# Minibinder mutants against a GST C-terminal domain-containing protein

The target was a GST C-terminal domain-containing protein from Agaricineae.

Target sequence: MHSEDPRRNTDERGLVRLQADHVNRSLVPAFYRFLQAQTPEKQIEAGKEFHSSLEGLVALLERAEREVLDQGGESGEGERHALARGLGLWVSGQTDLSWTDIMAGPWLYRAKIVLSHYRGFELPKGERFNAWLDRLFDHPAFKATCSTEQLYLDSYERYAFNRPNTSMVATAINEGKALP

Starting binder: GEEDLFDLNFEELKEELKELIDELIDDVAEPPDDSVKALIEALMDKANDRDFVRTFQDFVFDFLEDYVENDDDKEILLRIARKLARLQHQFYRN

This is the structural model for those sequences.
Amino acid sequence: MHSEDPRRNTDERGLVRLQADHVNRSLVPAFYRFLQAQTPEKQIEAGKEFHSSLEGLVALLERAEREVLDQGGESGEGERHALARGLGLWVSGQTDLSWTDIMAGPWLYRAKIVLSHYRGFELPKGERFNAWLDRLFDHPAFKATCSTEQLYLDSYERYAFNRPNTSMVATAINEGKALP
Amino acid sequence: GEEDLFDLNFEELKEELKELIDELIDDVAEPPDDSVKALIEALMDKANDRDFVRTFQDFVFDFLEDYVENDDDKEILLRIARKLARLQHQFYRN
């Protein structure tokens, strides 16, 4: 009995498309709803939604990992098959970036810097999730393409407070405070 | 001088994305043929909306990511992803 469709095997890049679509359609909108929420009640609600979006991304990565195992992943080629399914730095010991690392990375970094500062966001407690982010944020290519933390904080300030173009850097300088 | 992440408009960001695509093509061992270059030009003519962002991401994934095998080219992809994040921001401006 053929329960596996060869077209399913050739279409497994679809798993990484689901991951990227989740970033675009769920994580990014939830990031902005959280950042731009102006009341404590809306901030709490949006924070829960943002955490749920992160859990959804993890669930897609775990699904991709399960489907690799269920298809009897070819020994000796496991890393290339995992990478093609979005399982780059998610997998301990791998050093190559997947498309999902690349697409999600800028938003995960923004969440760590911007949402933590303006909304008290705390990274989920999961050991695997935090190990993934550590590898991603410490990756030389990722670090080489990041802006300074102060640039992110300054650029997003007016969206956190829904007010005119005033930066934390400019405010600190004008008040004689040390830069954050 | 000092700039924020959001000082460029949608068309300016598209031009920077085109420059990054051209840089990636120059760096790969087997550059795409003229049909891929024509697809890039058609994509740049597309309207500036969420469909452009998704179509651009899909194009990069479908046609260019397969040519990327080293860390230097991965850096270019990350710069593209950062520009795309700045484009996505345009839909949330106050």

All structures and binding outcomes here were predicted by computation, not measured.

1. Q57D, in binder helix 3, was predicted to be severely damaging. In the starting design, the first baseline, Gln57 hydrogen-bonded to target Asn24 and lay against target Met103. The mutant could not be placed reliably. Aspartate may have been too short for that bond, and its charge unwelcome beside methionine.

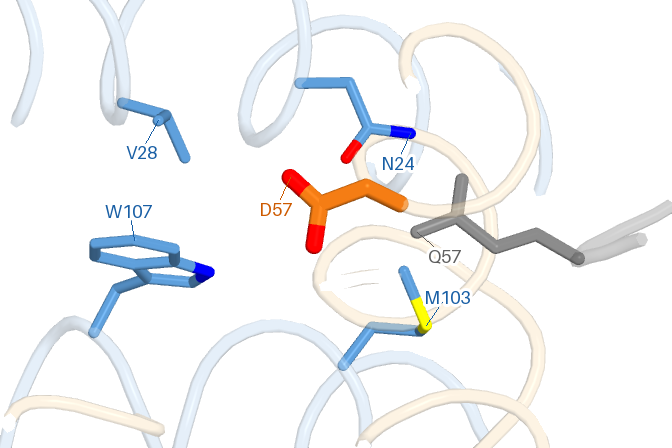
Q57D overlaid on the baseline pose, with the old side chain in gray, the new in orange, and target Asn24, Val28, Met103 and Trp107 in blue. Throughout, dashed lines are the polar contacts of just the one model drawn; the text follows the consensus of the predictions, so the two can differ.

2. Together, F6Y and Q57N were predicted to be damaging. Phe6, in the binder's N-terminal loop, had rested against target Ser155, Tyr156 and Tyr159. Tyrosine hydrogen-bonded to the backbone of target Asp154 and Ser155 but left both aromatic partners, while the shorter Asn57 only grazed target Asn24 and Met103. Either loss could have been responsible.

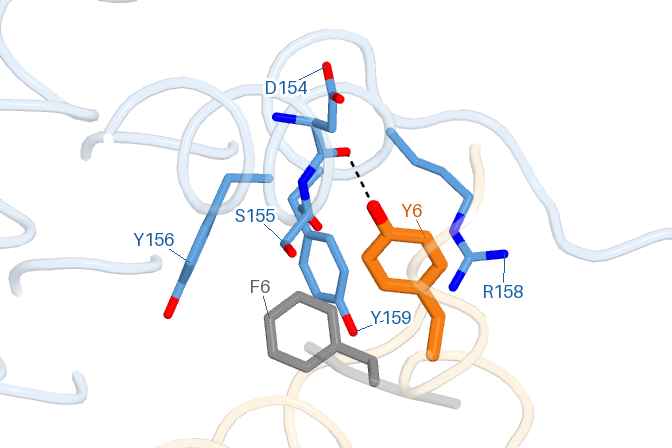
F6Y beside target Asp154, Ser155, Tyr156 and Tyr159.

3. The prediction for Y92W, in binder helix 4, was that it would be highly damaging. Tyr92 had contacted target Val28, Pro29 and Tyr32, with a backbone hydrogen bond to Gln36. Tryptophan kept only Pro29 and Tyr32, the binder shifted, and its His89 lost a hydrogen bond to target Tyr159. The larger ring probably fitted poorly.

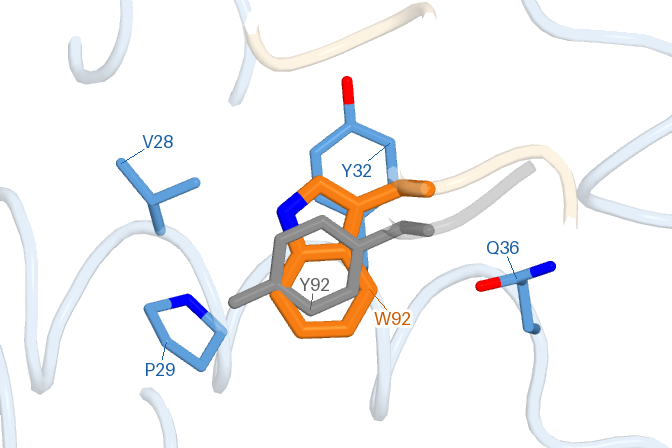
Y92W with target Val28, Pro29, Tyr32 and Gln36.

4. R82L, also in helix 4, was predicted to be strongly damaging. Arg82 had hydrogen-bonded to target Ser147 and the backbone of target Thr145. Leucine sat against target Pro106 and Thr145, but this nonpolar contact apparently could not replace those bonds.

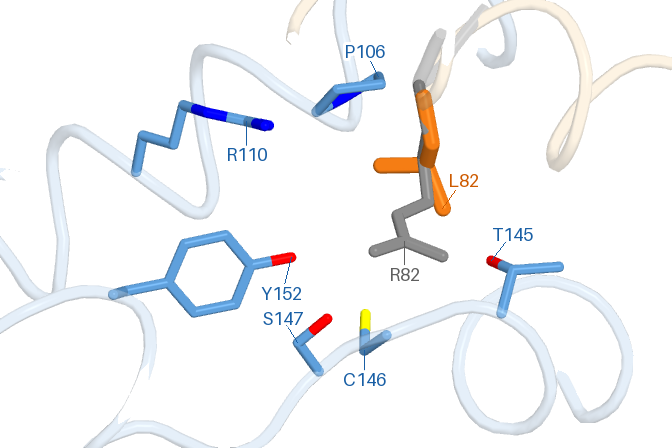
R82L near target Pro106, Arg110, Thr145 and Ser147.

5. A81G was predicted to be advantageous, and this mutant became the baseline. The methyl group of Ala81, in helix 4, had pressed on target Ile102, which glycine hardly reached. Binder Ala85 gained contact with target Pro106, while binder Leu78 and Arg79 lost theirs with target Thr145. Glycine usually destabilizes helices, but here it may have let the helix settle more comfortably.

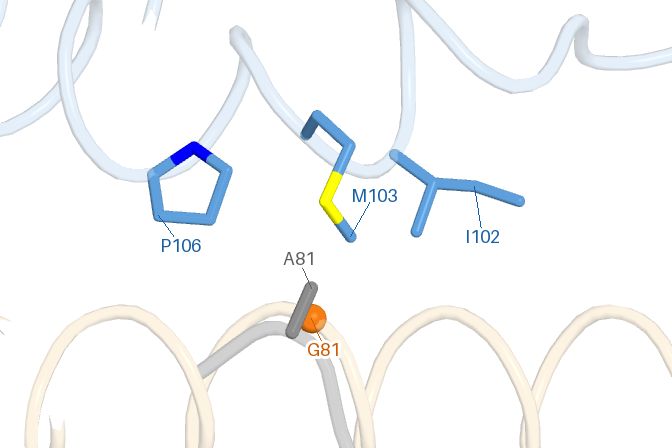
A81G facing target Ile102, Met103 and Pro106.

6. In helix 3, R54D was predicted to be tolerated, with essentially no change. Arg54 had no lasting target partner, whereas aspartate formed a salt bridge with target Arg25. Other contacts rearranged, and losses such as the bond from binder Arg82 to target Ser147 may have offset the gain. The mutation was not kept.

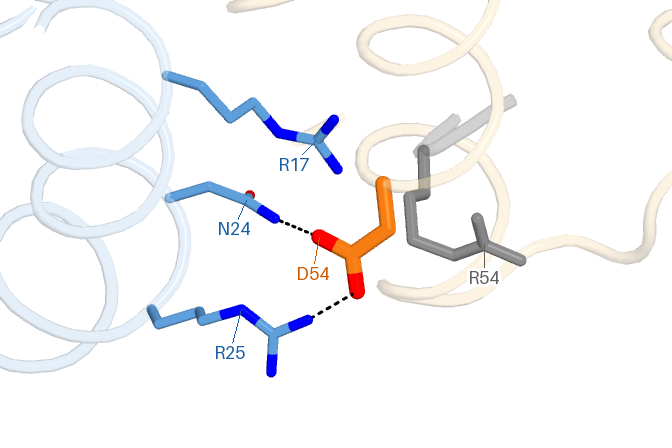
R54D with target Arg17, Asn24 and Arg25.

7. F61E was predicted to be severely damaging. From helix 3, Phe61 had nestled among target Arg13, Val16, Arg17 and Trp99, and the mutant had no dependable binding position. Although nearby arginines might seem to invite an acid, this patch probably needed a broad nonpolar surface.

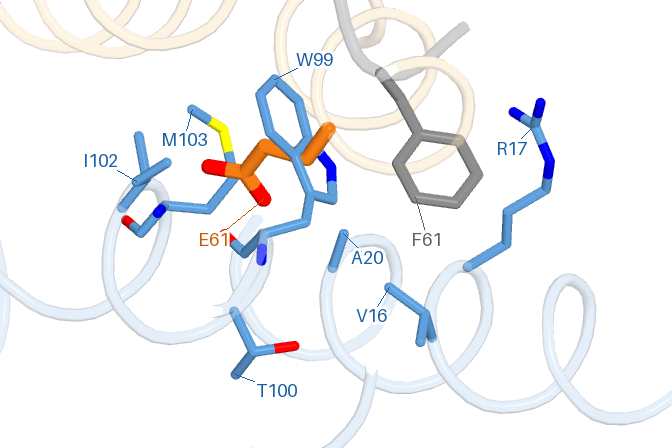
F61E overlaid on the baseline pose, near target Val16, Arg17 and Trp99.

8. The mutant combining F6M and L84Y was predicted to be highly damaging. In helix 4, Leu84 had scarcely reached target Met103; tyrosine lay against it and hydrogen-bonded to target Asn24. Binder Met6, however, held none of phenylalanine's contacts. Losing that loop anchor plausibly outweighed the gains, though neither mutation was tested alone.

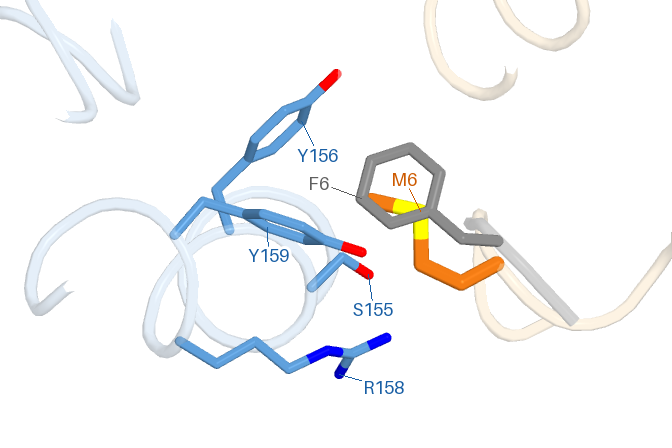
F6M beside target Ser155, Tyr156, Arg158 and Tyr159.

9. R93L, in the binder's C-terminal loop, was predicted to be very damaging. Arg93 had only brushed target Tyr159, while leucine contacted both it and target Tyr32. Yet binder His89 lost its hydrogen bond to Tyr159, and binder Asn94 also parted from that ring. Leucine may have disturbed more valuable interactions than it added.

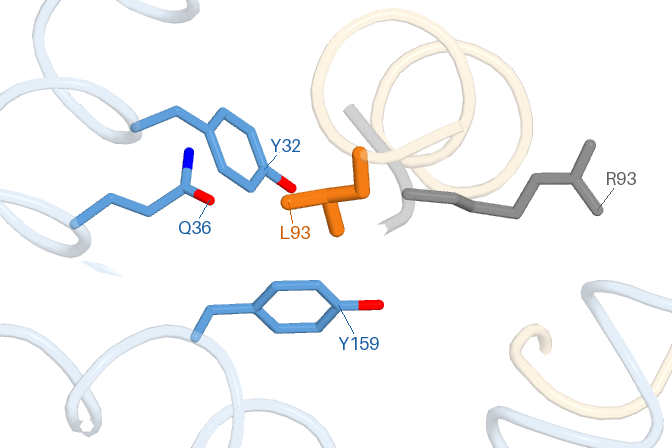
R93L with target Tyr32, Gln36 and Tyr159.

10. Prediction marked R82F as strongly damaging. Phenylalanine spread across target Pro106, Phe142, Thr145 and Cys146, but gave up arginine's hydrogen bonds to target Thr145 and Ser147. As with leucine, this suggested that the site valued hydrogen-bond donors over hydrophobic bulk.

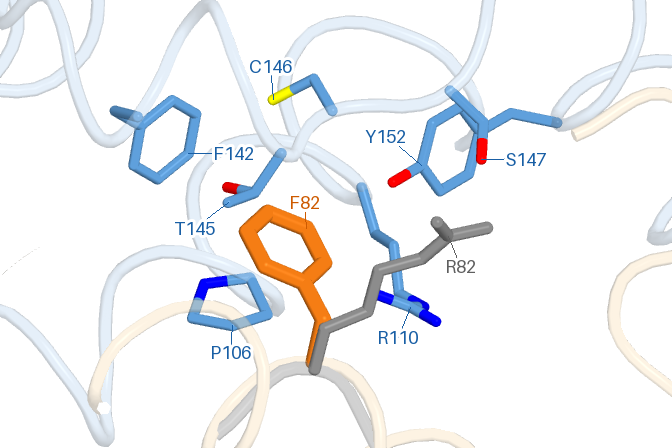
R82F among target Pro106, Phe142, Thr145, Cys146 and Ser147.

11. E65Y, in helix 3, was predicted to be severely damaging. Glu65 had leaned on target Arg13. Tyrosine instead contacted target Ser98 and Trp99 and hydrogen-bonded to the target backbone at Leu97 and Trp99. The binder shifted, separating its Phe6 from target Tyr159 and breaking its Arg82 bond to target Ser147. Accommodating the ring may have pulled distant contacts out of register.

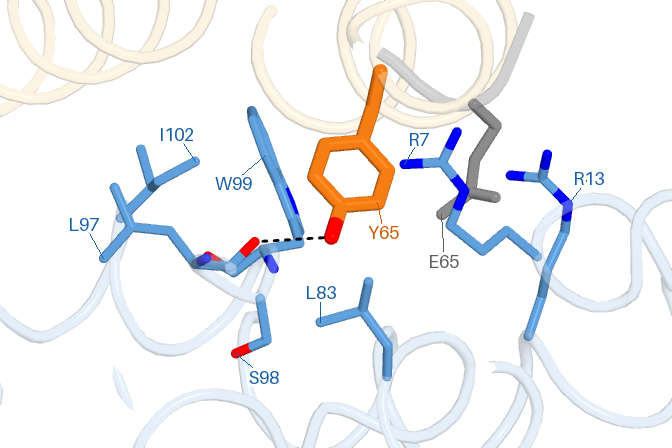
E65Y near target Arg13, Leu97, Ser98 and Trp99.

12. E75G made no appreciable difference and was predicted to be tolerated. Glu75, in helix 4, had only skimmed target Ala141 and Ala144, and glycine likewise skimmed Ala141, so there seemed little to lose. The baseline retained glutamate.

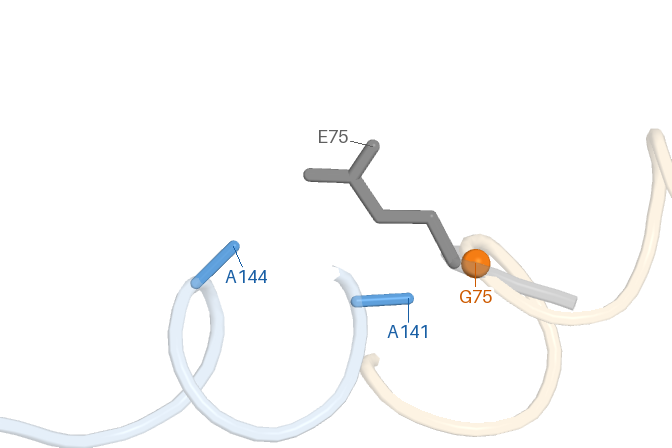
E75G opposite target Ala141 and Ala144.

13. Pairing D4S with A85G was predicted to be highly damaging. Asp4, in the binder's N-terminal loop, had formed a salt bridge with target Arg158, and Ala85, in helix 4, had fitted against target Pro106 and Trp107. No trustworthy model of the complex emerged. The missing charge, the missing methyl or a second glycine in that helix could each have contributed.

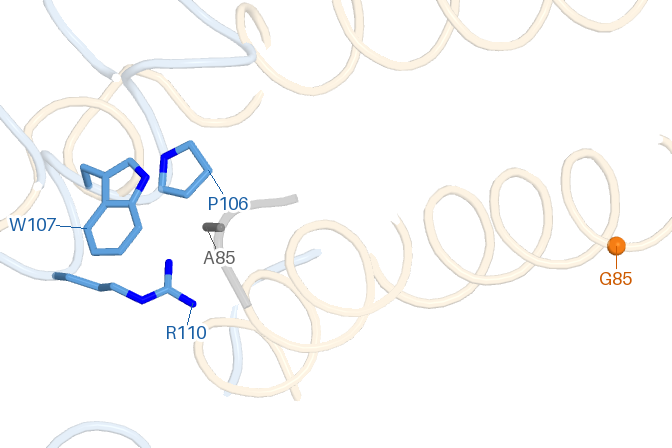
A85G overlaid on the baseline pose, beside target Pro106, Trp107 and Arg110.

14. Q57L was predicted to be damaging. Leucine preserved glutamine's contact with target Met103 but lost the contact with target Trp99 and the hydrogen bond to target Asn24. Alongside the aspartate and asparagine mutants, this suggested that the position needed both glutamine's reach and its neutral amide.

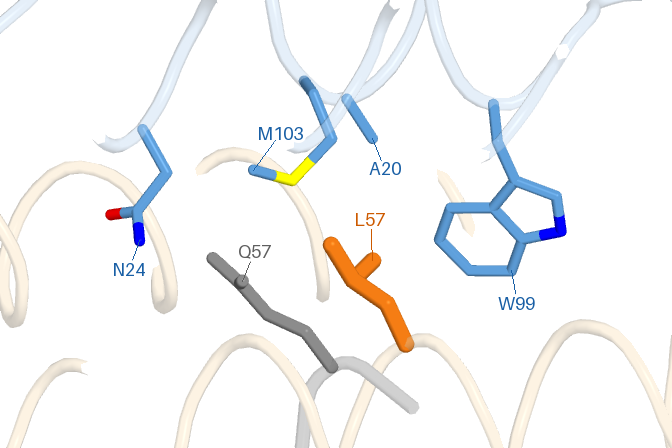
Q57L with target Ala20, Asn24, Trp99 and Met103.

15. E65I and L78F were jointly predicted to be advantageous, and both entered the baseline. In helix 4, Leu78 had contacted target Leu97, Ile102, Ala141 and Phe142. Phenylalanine kept these and reached target Leu136, His139 and Thr145, probably filling this largely hydrophobic pocket better. Binder position 65 exchanged target Arg13 for Trp99, without the shift seen with tyrosine, and the backbones of binder Ile65 and Asp66 hydrogen-bonded to target Arg85. Neither mutation could be credited separately.

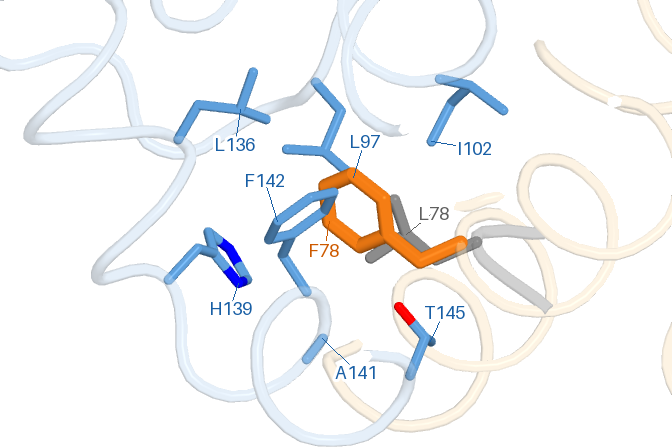
L78F among target Leu97, Ile102, Leu136, His139 and Phe142.

The best predicted design carried A81G, E65I and L78F: GEEDLFDLNFEELKEELKELIDELIDDVAEPPDDSVKALIEALMDKANDRDFVRTFQDFVFDFLIDYVENDDDKEILFRIGRKLARLQHQFYRN

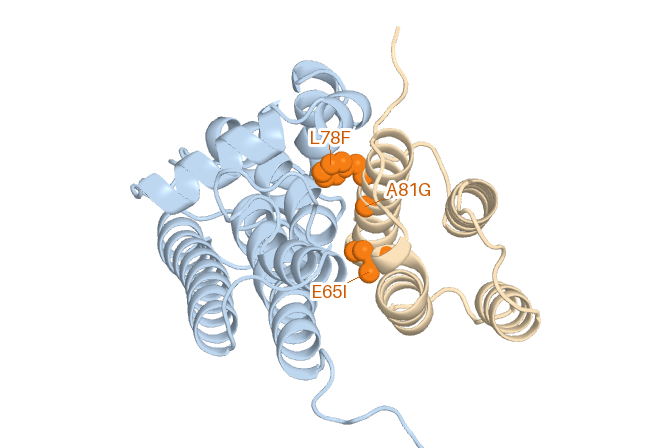
The final complex, with the target pale blue, the binder pale orange and the side chains changed by A81G, E65I and L78F as orange spheres.

Overall, the predictions favored aromatic anchors on the binder: Phe6 against target Tyr156 and Tyr159, Phe61 against target Val16 and Trp99, and Tyr92, rather than tryptophan, against target Val28, Pro29 and Tyr32. They also favored long polar side chains, with binder Gln57 bonding to target Asn24 and binder Arg82 to target Thr145 and Ser147. Glycine was preferred at binder position 81, as was the pairing of a pocket-filling Phe78 with a compact, nonpolar Ile65. Binder Asp4 and Ala85 were best retained, though tested only together, while positions 54 and 75 each accepted a substitution.

The predictions disfavored acids at binder positions 57 and 61, hydrophobic replacements for the hydrogen-bonding side chains at 57 and 82, tyrosine at 65 and leucine at 93. Added local contacts often failed to help when established ones were lost elsewhere.